# A helical minibinder against a MaoC-like domain-containing protein

The starting design is an 81-residue minibinder that lays two helices against a MaoC-like domain-containing protein from Pseudomonadales. Nothing here has been tested at the bench: the structures and all effects on binding are model predictions.

Target: MSLVPITDPNLRESLLGSCYTACKLMDDESVRGFAEISGDTNPIHLDDDYASESRYKKRIAHGLLSASLFSGIFGTQFPGAGCVYAEQSLVFKRPVYIGDEVVATAELVSIDDSGQSLEFDTRCEVKGRRVLEGRAKVFIPKQR

Starting design: SIRAYVAAQQEAAQAGLQLLNIIYSDKNKELSKEAKELLIEFFKLNKKSLKMSVDSAAKAFEKLLKKMEKFLEKAEKAQNQ

Modelled complex:
């Protein structure tokens, strides 16, 4: 069963403002794994001595690792398989340190008349403080 | 806890995707209506969870998930008839 545009008015009304969350512990293994996958081996992420001399004073997780949690939300929670993750803006507010637990939230703020174009307010927090924020545009394509 | 909240919401969201499949396959009008009512309840809870304590939200999603799972079992049995 393929995903279809959300056109039912009661579904659309109840869906607006709904939120979806994911969380992840940003441990050493996760950060090293993301460095391998992404190719981002900047020593600020991987080298304690280098990081200790930086403005951050400790190793930090990649900003995009935190943002990757939005992809998991859209692909597995809502809209799910068949959606098109088309756009994502990001503003990085605070560093994420090794050992921090990141909570990602996607909140639906807009759905067009066709039910195909969805816009989400996306944010990540550590201990309740914003570490990144942005907007995502996700499409539910028409079935062919 | 925040982990309990996130886990309960994620499981309910995955059940919600199964409800969407029932609604859009539309093989049984009564099942489609029930699936839609449950899905609306889920979306409303997702909206309200922003204003709830973490523990209250987790419990609410766990309760809703049990309702959704009972319905999905019923829908699966109807499919096999």
């Amino acid at each position: 069963m393929s995903l279809v545009p959300i056109t039912d008015p009661n579904l659309r009304e109840s869906l607006l403002g709904s939120c979806y969350t994911a969380c992840k512990l940003m441990d050493d293994e996760s950060v090293r794994g993301f460095a391998e996958i992404s190719g981002d081996t900047n020593p600020i992420h991987l080298d304690d001595d280098y990081a200790s001399e930086s403005r951050y004073k400790k190793r930090i997780a990649h900003g995009l690792l935190s943002a990757s949690l939005f992809s998991g939300i859209f692909g597995t929670q809502f809209p799910g398989a068949g959606c098109v993750y088309a756009e994502q803006s990001l503003v990085f507010k605070r560093p994420v340190y090794i050992g921090d637990e990141v909570v990602a939230t996607a909140e639906l703020v807009s759905i067009d008349d066709s039910g195909q174009s969805l816009e989400f307010d996306t944010r990540c927090e550590v201990k309740g403080r914003r570490v990144l924020e942005g907007r995502a545009k996700v499409f539910i394509p028409k079935q062919r | 806890s925040i982990r309990a909240y996130v886990a309960a919401q994620q499981e309910a969201a995955q059940a919600g995707l199964q409800l969407l499949n029932i609604i859009y396959s539309d093989k049984n009008k009564e099942l489609s209506k029930e699936a839609k009512e449950l899905l609306i309840e889920f979306f409303k809870l997702n909206k309200k969870s922003l204003k709830m304590s973490v523990d209250s939200a987790a419990k609410a999603f766990e309760k809703l998930l049990k309702k959704m799972e009972k319905f999905l079992e019923k829908a699966e049995k109807a499919q096999n008839q």

On binder helix 1, R3 forms a salt bridge with target E101, while Y5, V6 and Q9 sit along the target strand from C19 to C23, with Q9 supplying hydrogen bonds. Binder Q10, A13 and L17 meet the loop around target Q77, and binder N21 and Y24 reach the target's N-terminus.

On helix 2, binder K36 pairs with target D8, and binder L39, I40, F43 and K44 cover the short target helix from N10 to L15. Binder F42 touches target Y20, N46 and K47 hydrogen-bond to the target backbone, and binder L50 rests on target C19. Every substitution below is in the binder and is made in the best design so far.

1. R3K leaves predicted binding about level with the starting design. Near the beginning of helix 1, lysine still lies against target E101 but no longer forms the salt bridge that arginine makes. That particular ion pair seems to contribute little, at least while the position keeps a long, positive side chain. R3 stays.

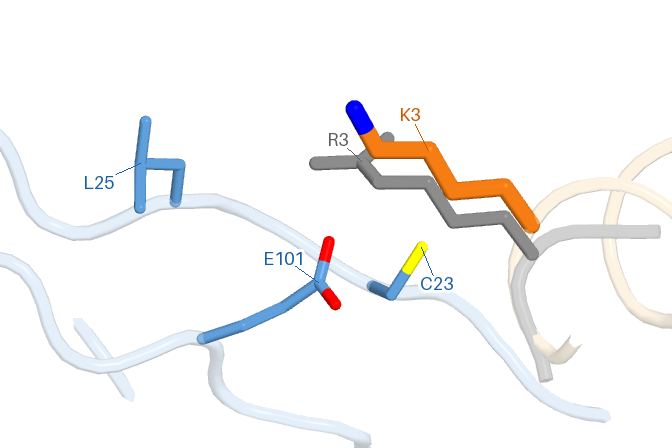
R3K beside target C23, L25 and E101, with the old side chain in gray, the new one in orange and target residues in blue. Only one of the repeated predictions is pictured each time, with dashes for its possible hydrogen bonds; only those that persist from model to model count as bonds in the text.

2. Y24V is predicted to preserve affinity for the target. Tyrosine and valine both touch target V4 from the far end of helix 1, so a small hydrophobic side chain appears sufficient for this contact. With no advantage to valine, Y24 is kept.

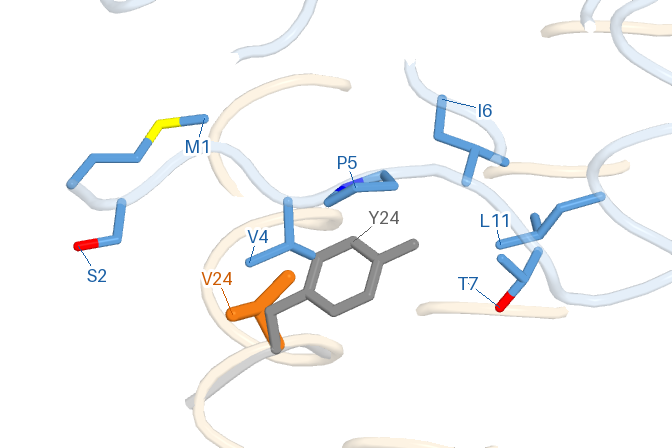
Y24V with the target's N-terminal residues, including V4, I6 and T7.

3. A13G produces a loss in modelled binding and is dropped. Alanine's methyl group sits against target Q77, whereas glycine only grazes it, and binder N46 also loses a hydrogen bond to the backbone of target C19. Glycine probably costs both a close contact and some stability in the middle of helix 1.

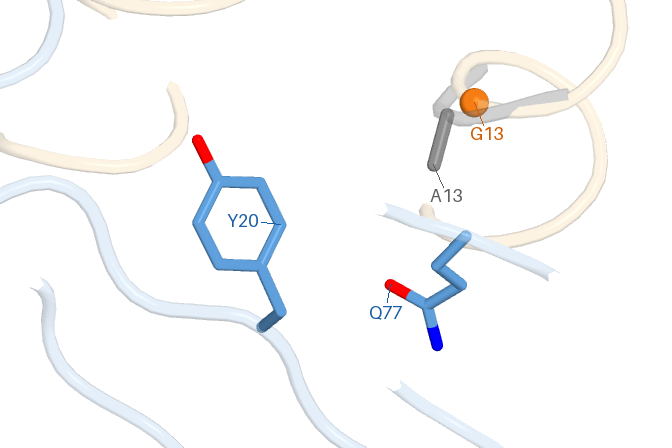
A13G near target Y20 and Q77.

4. Q10Y appears favorable to predicted binding. Glutamine at this helix 1 position touches only target Q77, while tyrosine lies against both T76 and Q77, and binder K44 loosens its contact with target S14. The broad, rigid ring plausibly covers this patch better than a flexible amide does. This mutant becomes the best design so far.

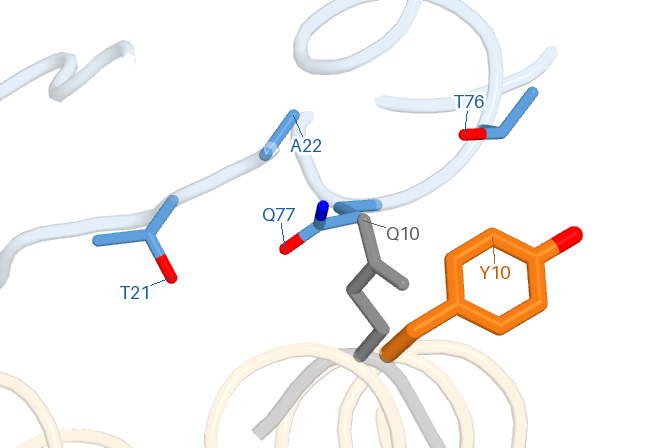
Q10Y with target T21, A22, T76 and Q77.

5. The computed effect of A13S on binding is neutral. Serine maintains alanine's contact with target Q77, although binder L17 slips off target Q77 and G80. Set beside the glycine result, this suggests that a small side chain is useful here and that a hydroxyl is tolerated. The design keeps A13, along with Y10.

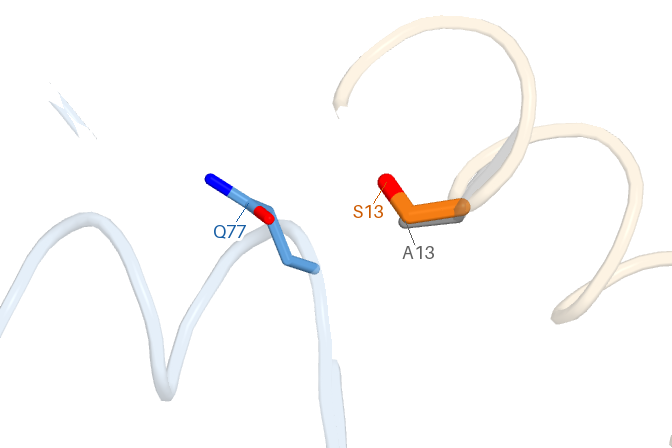
A13S against target Q77.

6. For predicted binding, F43Y is neutral. The ring on helix 2 still covers target S14 and L15, and as tyrosine it also reaches target L11. Meanwhile binder K36 loses contact with target L11, and binder N46 with target C19. There seems to be room for the hydroxyl but no net reward for it, and F43 remains.

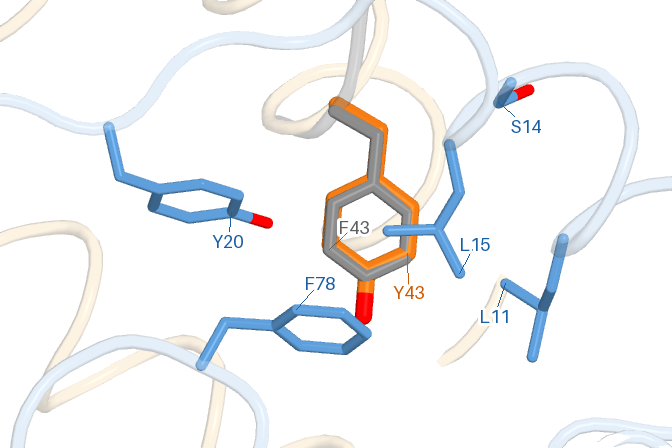
F43Y among target L11, S14, L15, Y20 and F78.

7. Q14P is predicted to bind more weakly than the best design so far. Glutamine donates a hydrogen bond to the backbone of target T76, while proline makes no lasting contact, and neighboring binder L17 comes away from target Q77 and G80. Proline also lacks the backbone NH that a helix needs, so distortion of helix 1 may compound the missing bond. It is not adopted.

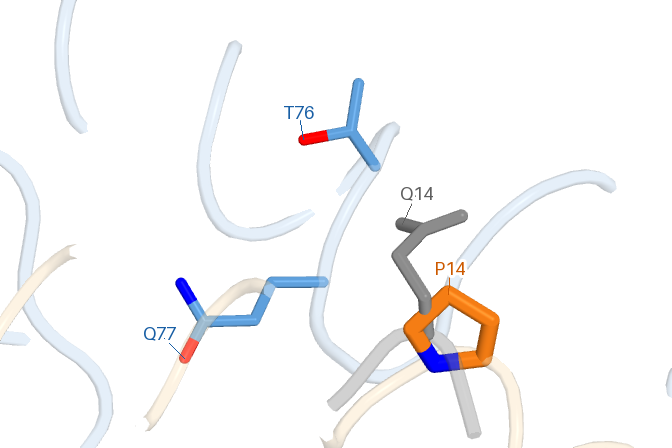
Q14P beside target T76 and Q77.

8. S25T is expected to leave affinity essentially unchanged. Neither serine nor threonine engages the target consistently from this end of helix 1, so the extra methyl group has little to act on. S25 stays.

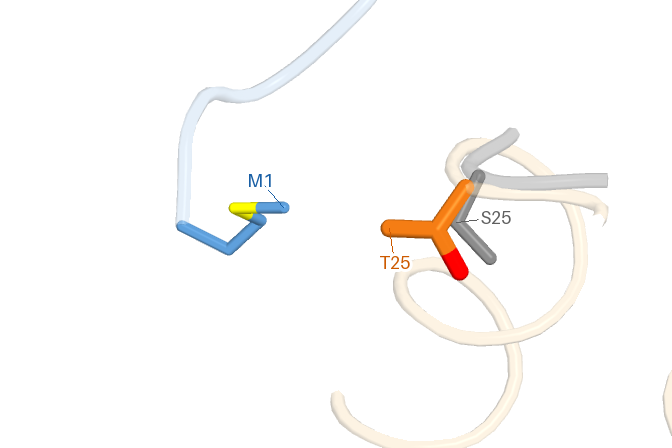
S25T near target M1.

9. K44T produces no net change in modelled binding. In the best design so far, this helix 2 lysine only brushes target S14, and threonine does the same. Neither its length nor its charge looks important, and the substitution is not carried forward.

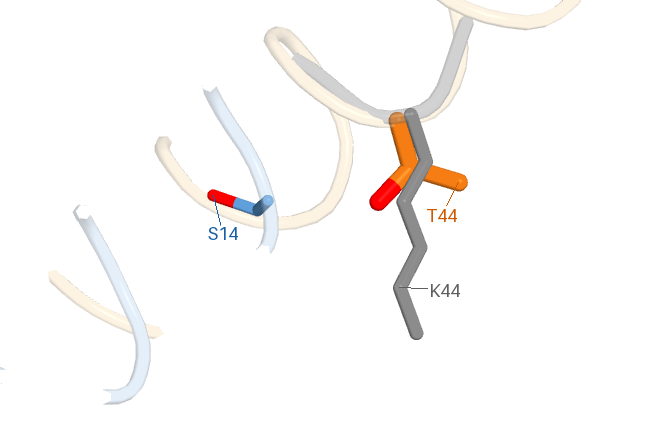
K44T next to target S14.

10. K44E also seems inconsequential for predicted binding. Glutamate settles more closely against target S14 than lysine does, and binder K47 joins that contact. Indifference to a full charge reversal suggests that position 44 is peripheral and has no important charged partner. K44 is retained.

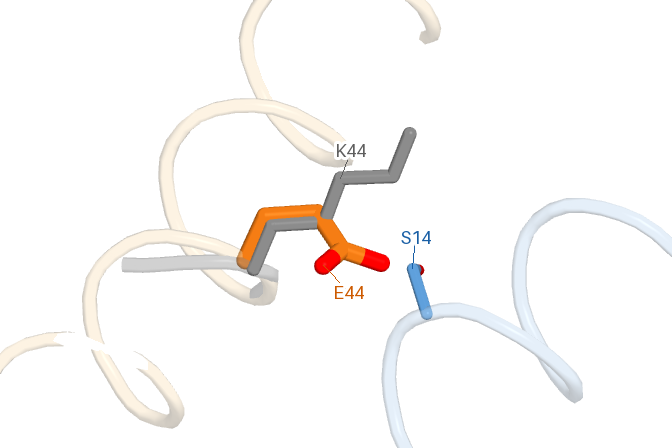
K44E next to target S14.

11. The predicted effect of S49W on binding is detrimental. Serine on helix 2 just skims target C19, while tryptophan reaches across to target T21. Binder K47 gains a contact with target S14, but binder I2, Q9 and N46 lose theirs with target V103, Y20 and C19, respectively. The large indole probably disturbs how both helices seat on the strand, and S49 stays.

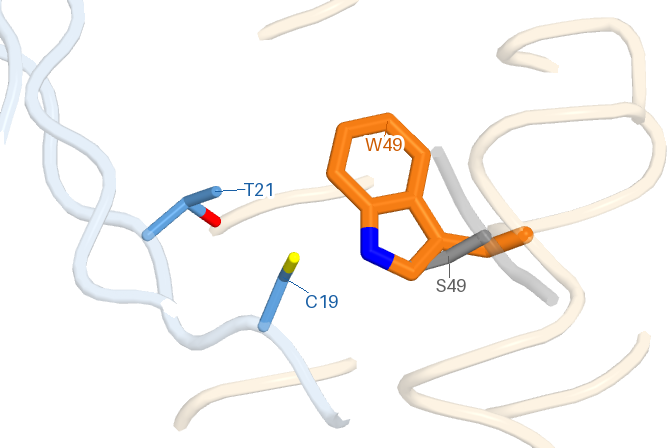
S49W with target C19 and T21.

12. A13N is detrimental to computed binding. Asparagine keeps alanine's contact with target Q77, adds a hydrogen bond to its backbone and touches target Y20. However, binder Q9 leaves target Y20, and binder L17 leaves target Q77 and G80. Serine causes the same L17 losses without a penalty, so the likelier problem is fitting a larger polar group into a tight space. Alanine is kept.

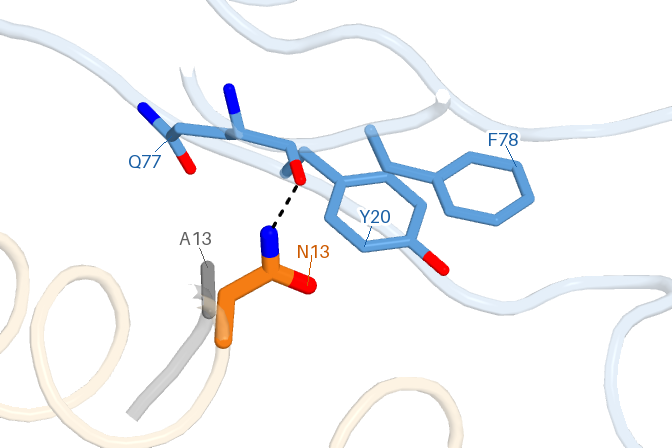
A13N among target Y20, Q77 and F78.

13. I23F is predicted to bind more tightly than the best design so far. Isoleucine, late in helix 1, has no persistent target contact, whereas phenylalanine reaches target D8 and L11. Binder A13, L20 and Y24 gain contacts with target Y20, F78 and I6, respectively, while binder I40 gives up target N10 and L11. The longer aromatic side chain likely fills space beside the target leucine and helps seat the helix. The best design so far now carries Y10 and F23.

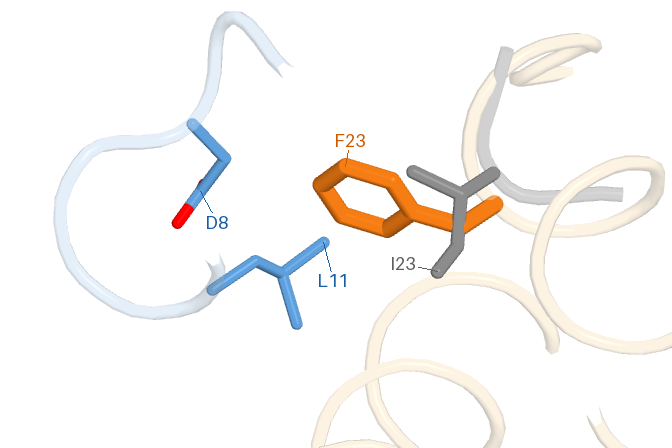
I23F with target D8 and L11.

14. L17V is predicted to reduce affinity and is set aside. Leucine extends from helix 1 to target Q77 and G80, but valine makes only glancing contact with target Q77 and P79. Binder A13 and L20 also lose their new contacts, and hydrogen bonds shift along helix 2. Valine is probably too short to fill this spot, and its branching close to the backbone suits a helix less well.

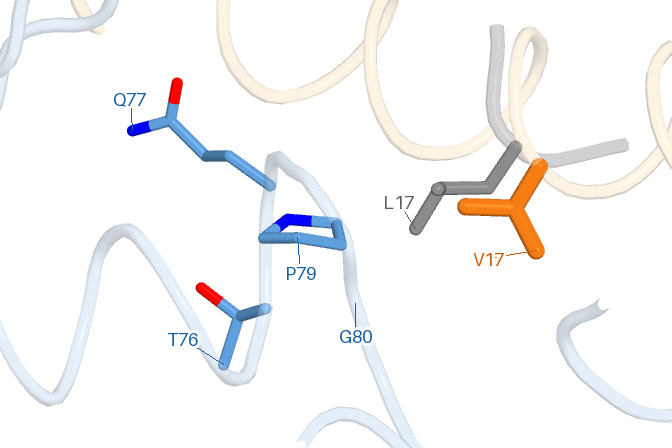
L17V by target T76, Q77, P79 and G80.

15. E30D makes no appreciable difference to modelled binding. Both acidic side chains stay clear of the target at the beginning of helix 2, so shortening this one by a carbon leaves the interface alone. E30 remains.

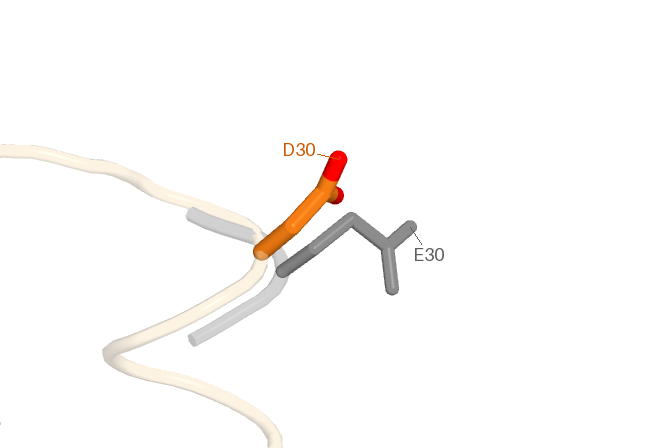
E30D, with no target residue close enough to be drawn.

16. L17F appears unfavorable to predicted binding. Phenylalanine keeps leucine's contacts with target Q77 and G80 and adds target M1, T76 and P79. Binder N46 and K47 gain contacts too, but binder Q9 and A13 lose target Y20, and Q9 loses a hydrogen bond to target T21. The ring may prop helix 1 out of its preferred position despite touching more residues. With valine also predicted to be weaker, leucine looks like the best fit of the three and is kept.

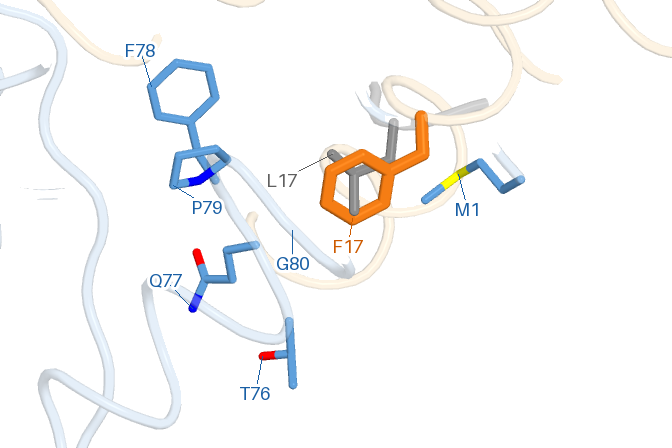
L17F with target M1, T76, Q77, F78, P79 and G80.

17. The computed effect of L50G is neutral. Glycine removes leucine's contact with target C19, and binder N46 loses a hydrogen bond to that residue's backbone. Binder A13 and L20 also come off target Y20 and F78. The contacts do not explain why these losses cost so little, but this helix 2 side chain appears dispensable. L50 stays, since glycine offers no gain.

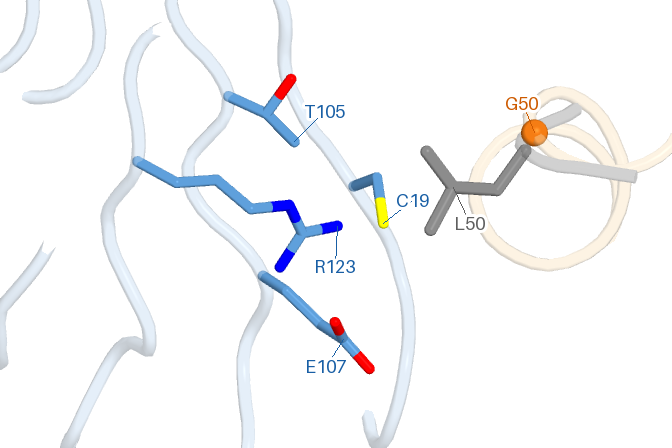
L50G near target C19, T105, E107 and R123.

18. For predicted binding, S49V is neutral. Valine, like serine, only skims target C19. Among several shifts elsewhere, binder Y5 gains a hydrogen bond to target T21 as binder Q9 loses one. Together with the tryptophan result, this suggests that size matters more than polarity at position 49. Serine is retained.

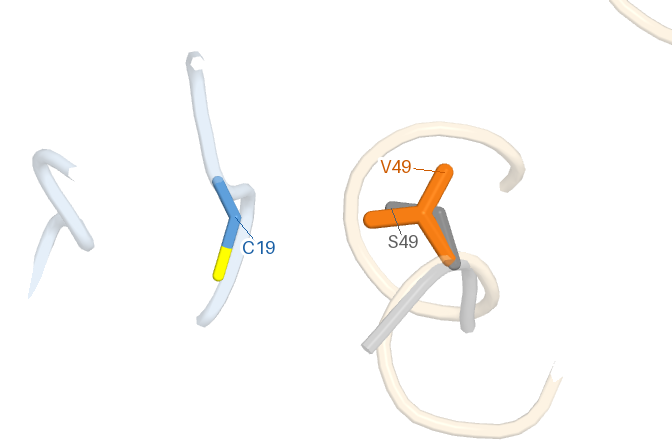
S49V beside target C19.

19. S32K is predicted to bind about as well as the best design so far. Neither residue holds a contact with the target from this early part of helix 2. Binder Y24 picks up a hydrogen bond to target T7 and binder K36 loosens against target D8, with no evident net effect. The substitution is not carried forward.

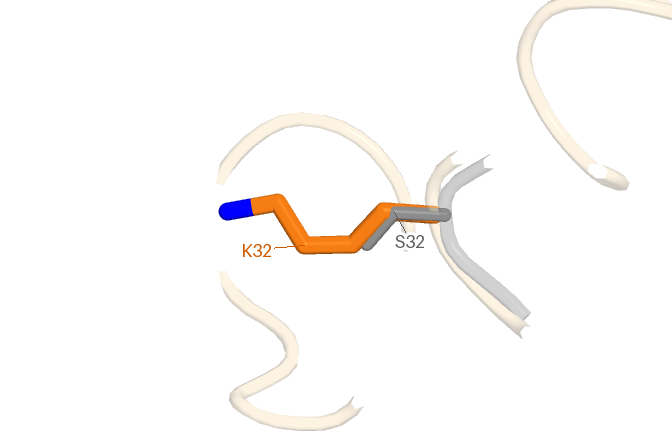
S32K, with no target residue near enough to be shown.

The best design overall carries Q10Y and I23F, and its predicted binding is far better than that of the starting design. Its interface is modelled with confidence.

Final design: SIRAYVAAQYEAAQAGLQLLNIFYSDKNKELSKEAKELLIEFFKLNKKSLKMSVDSAAKAFEKLLKKMEKFLEKAEKAQNQ

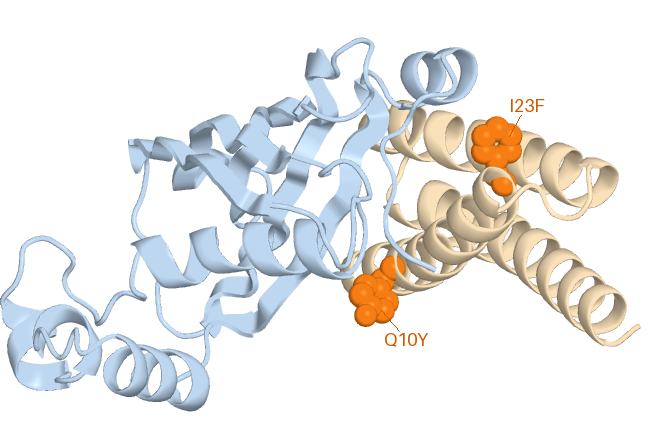
The final complex, with the target in pale blue, the binder in pale orange and the substituted side chains Y10 and F23 as orange spheres.

Against this target, the predictions favor aromatic side chains at two places on binder helix 1: tyrosine at position 10, against target Q77, and phenylalanine at position 23, against target D8 and L11. Between them, they favor a close fit to the target surface from T76 to G80. Binder position 13 suits alanine or serine, position 17 prefers leucine, and glutamine at position 14 supplies a hydrogen bond to the target backbone.

The rest of the modelled interface rests on binder Y5, V6, Q9 and N46 along the target strand, and on binder K36, L39, I40 and F43 over the short target helix. Of these, only F43 is varied, and it accepts tyrosine. Binder positions 3, 24, 25, 30, 32, 44 and 50 tolerate the substitutions tried, and position 49 accepts a small side chain, polar or not.

The predictions argue against glycine or asparagine at binder position 13, proline at 14, valine or phenylalanine at 17, and tryptophan at 49. Added bulk seems to help where there is open surface to cover. Where space is limited, a larger side chain can make more contacts of its own and still lower predicted affinity.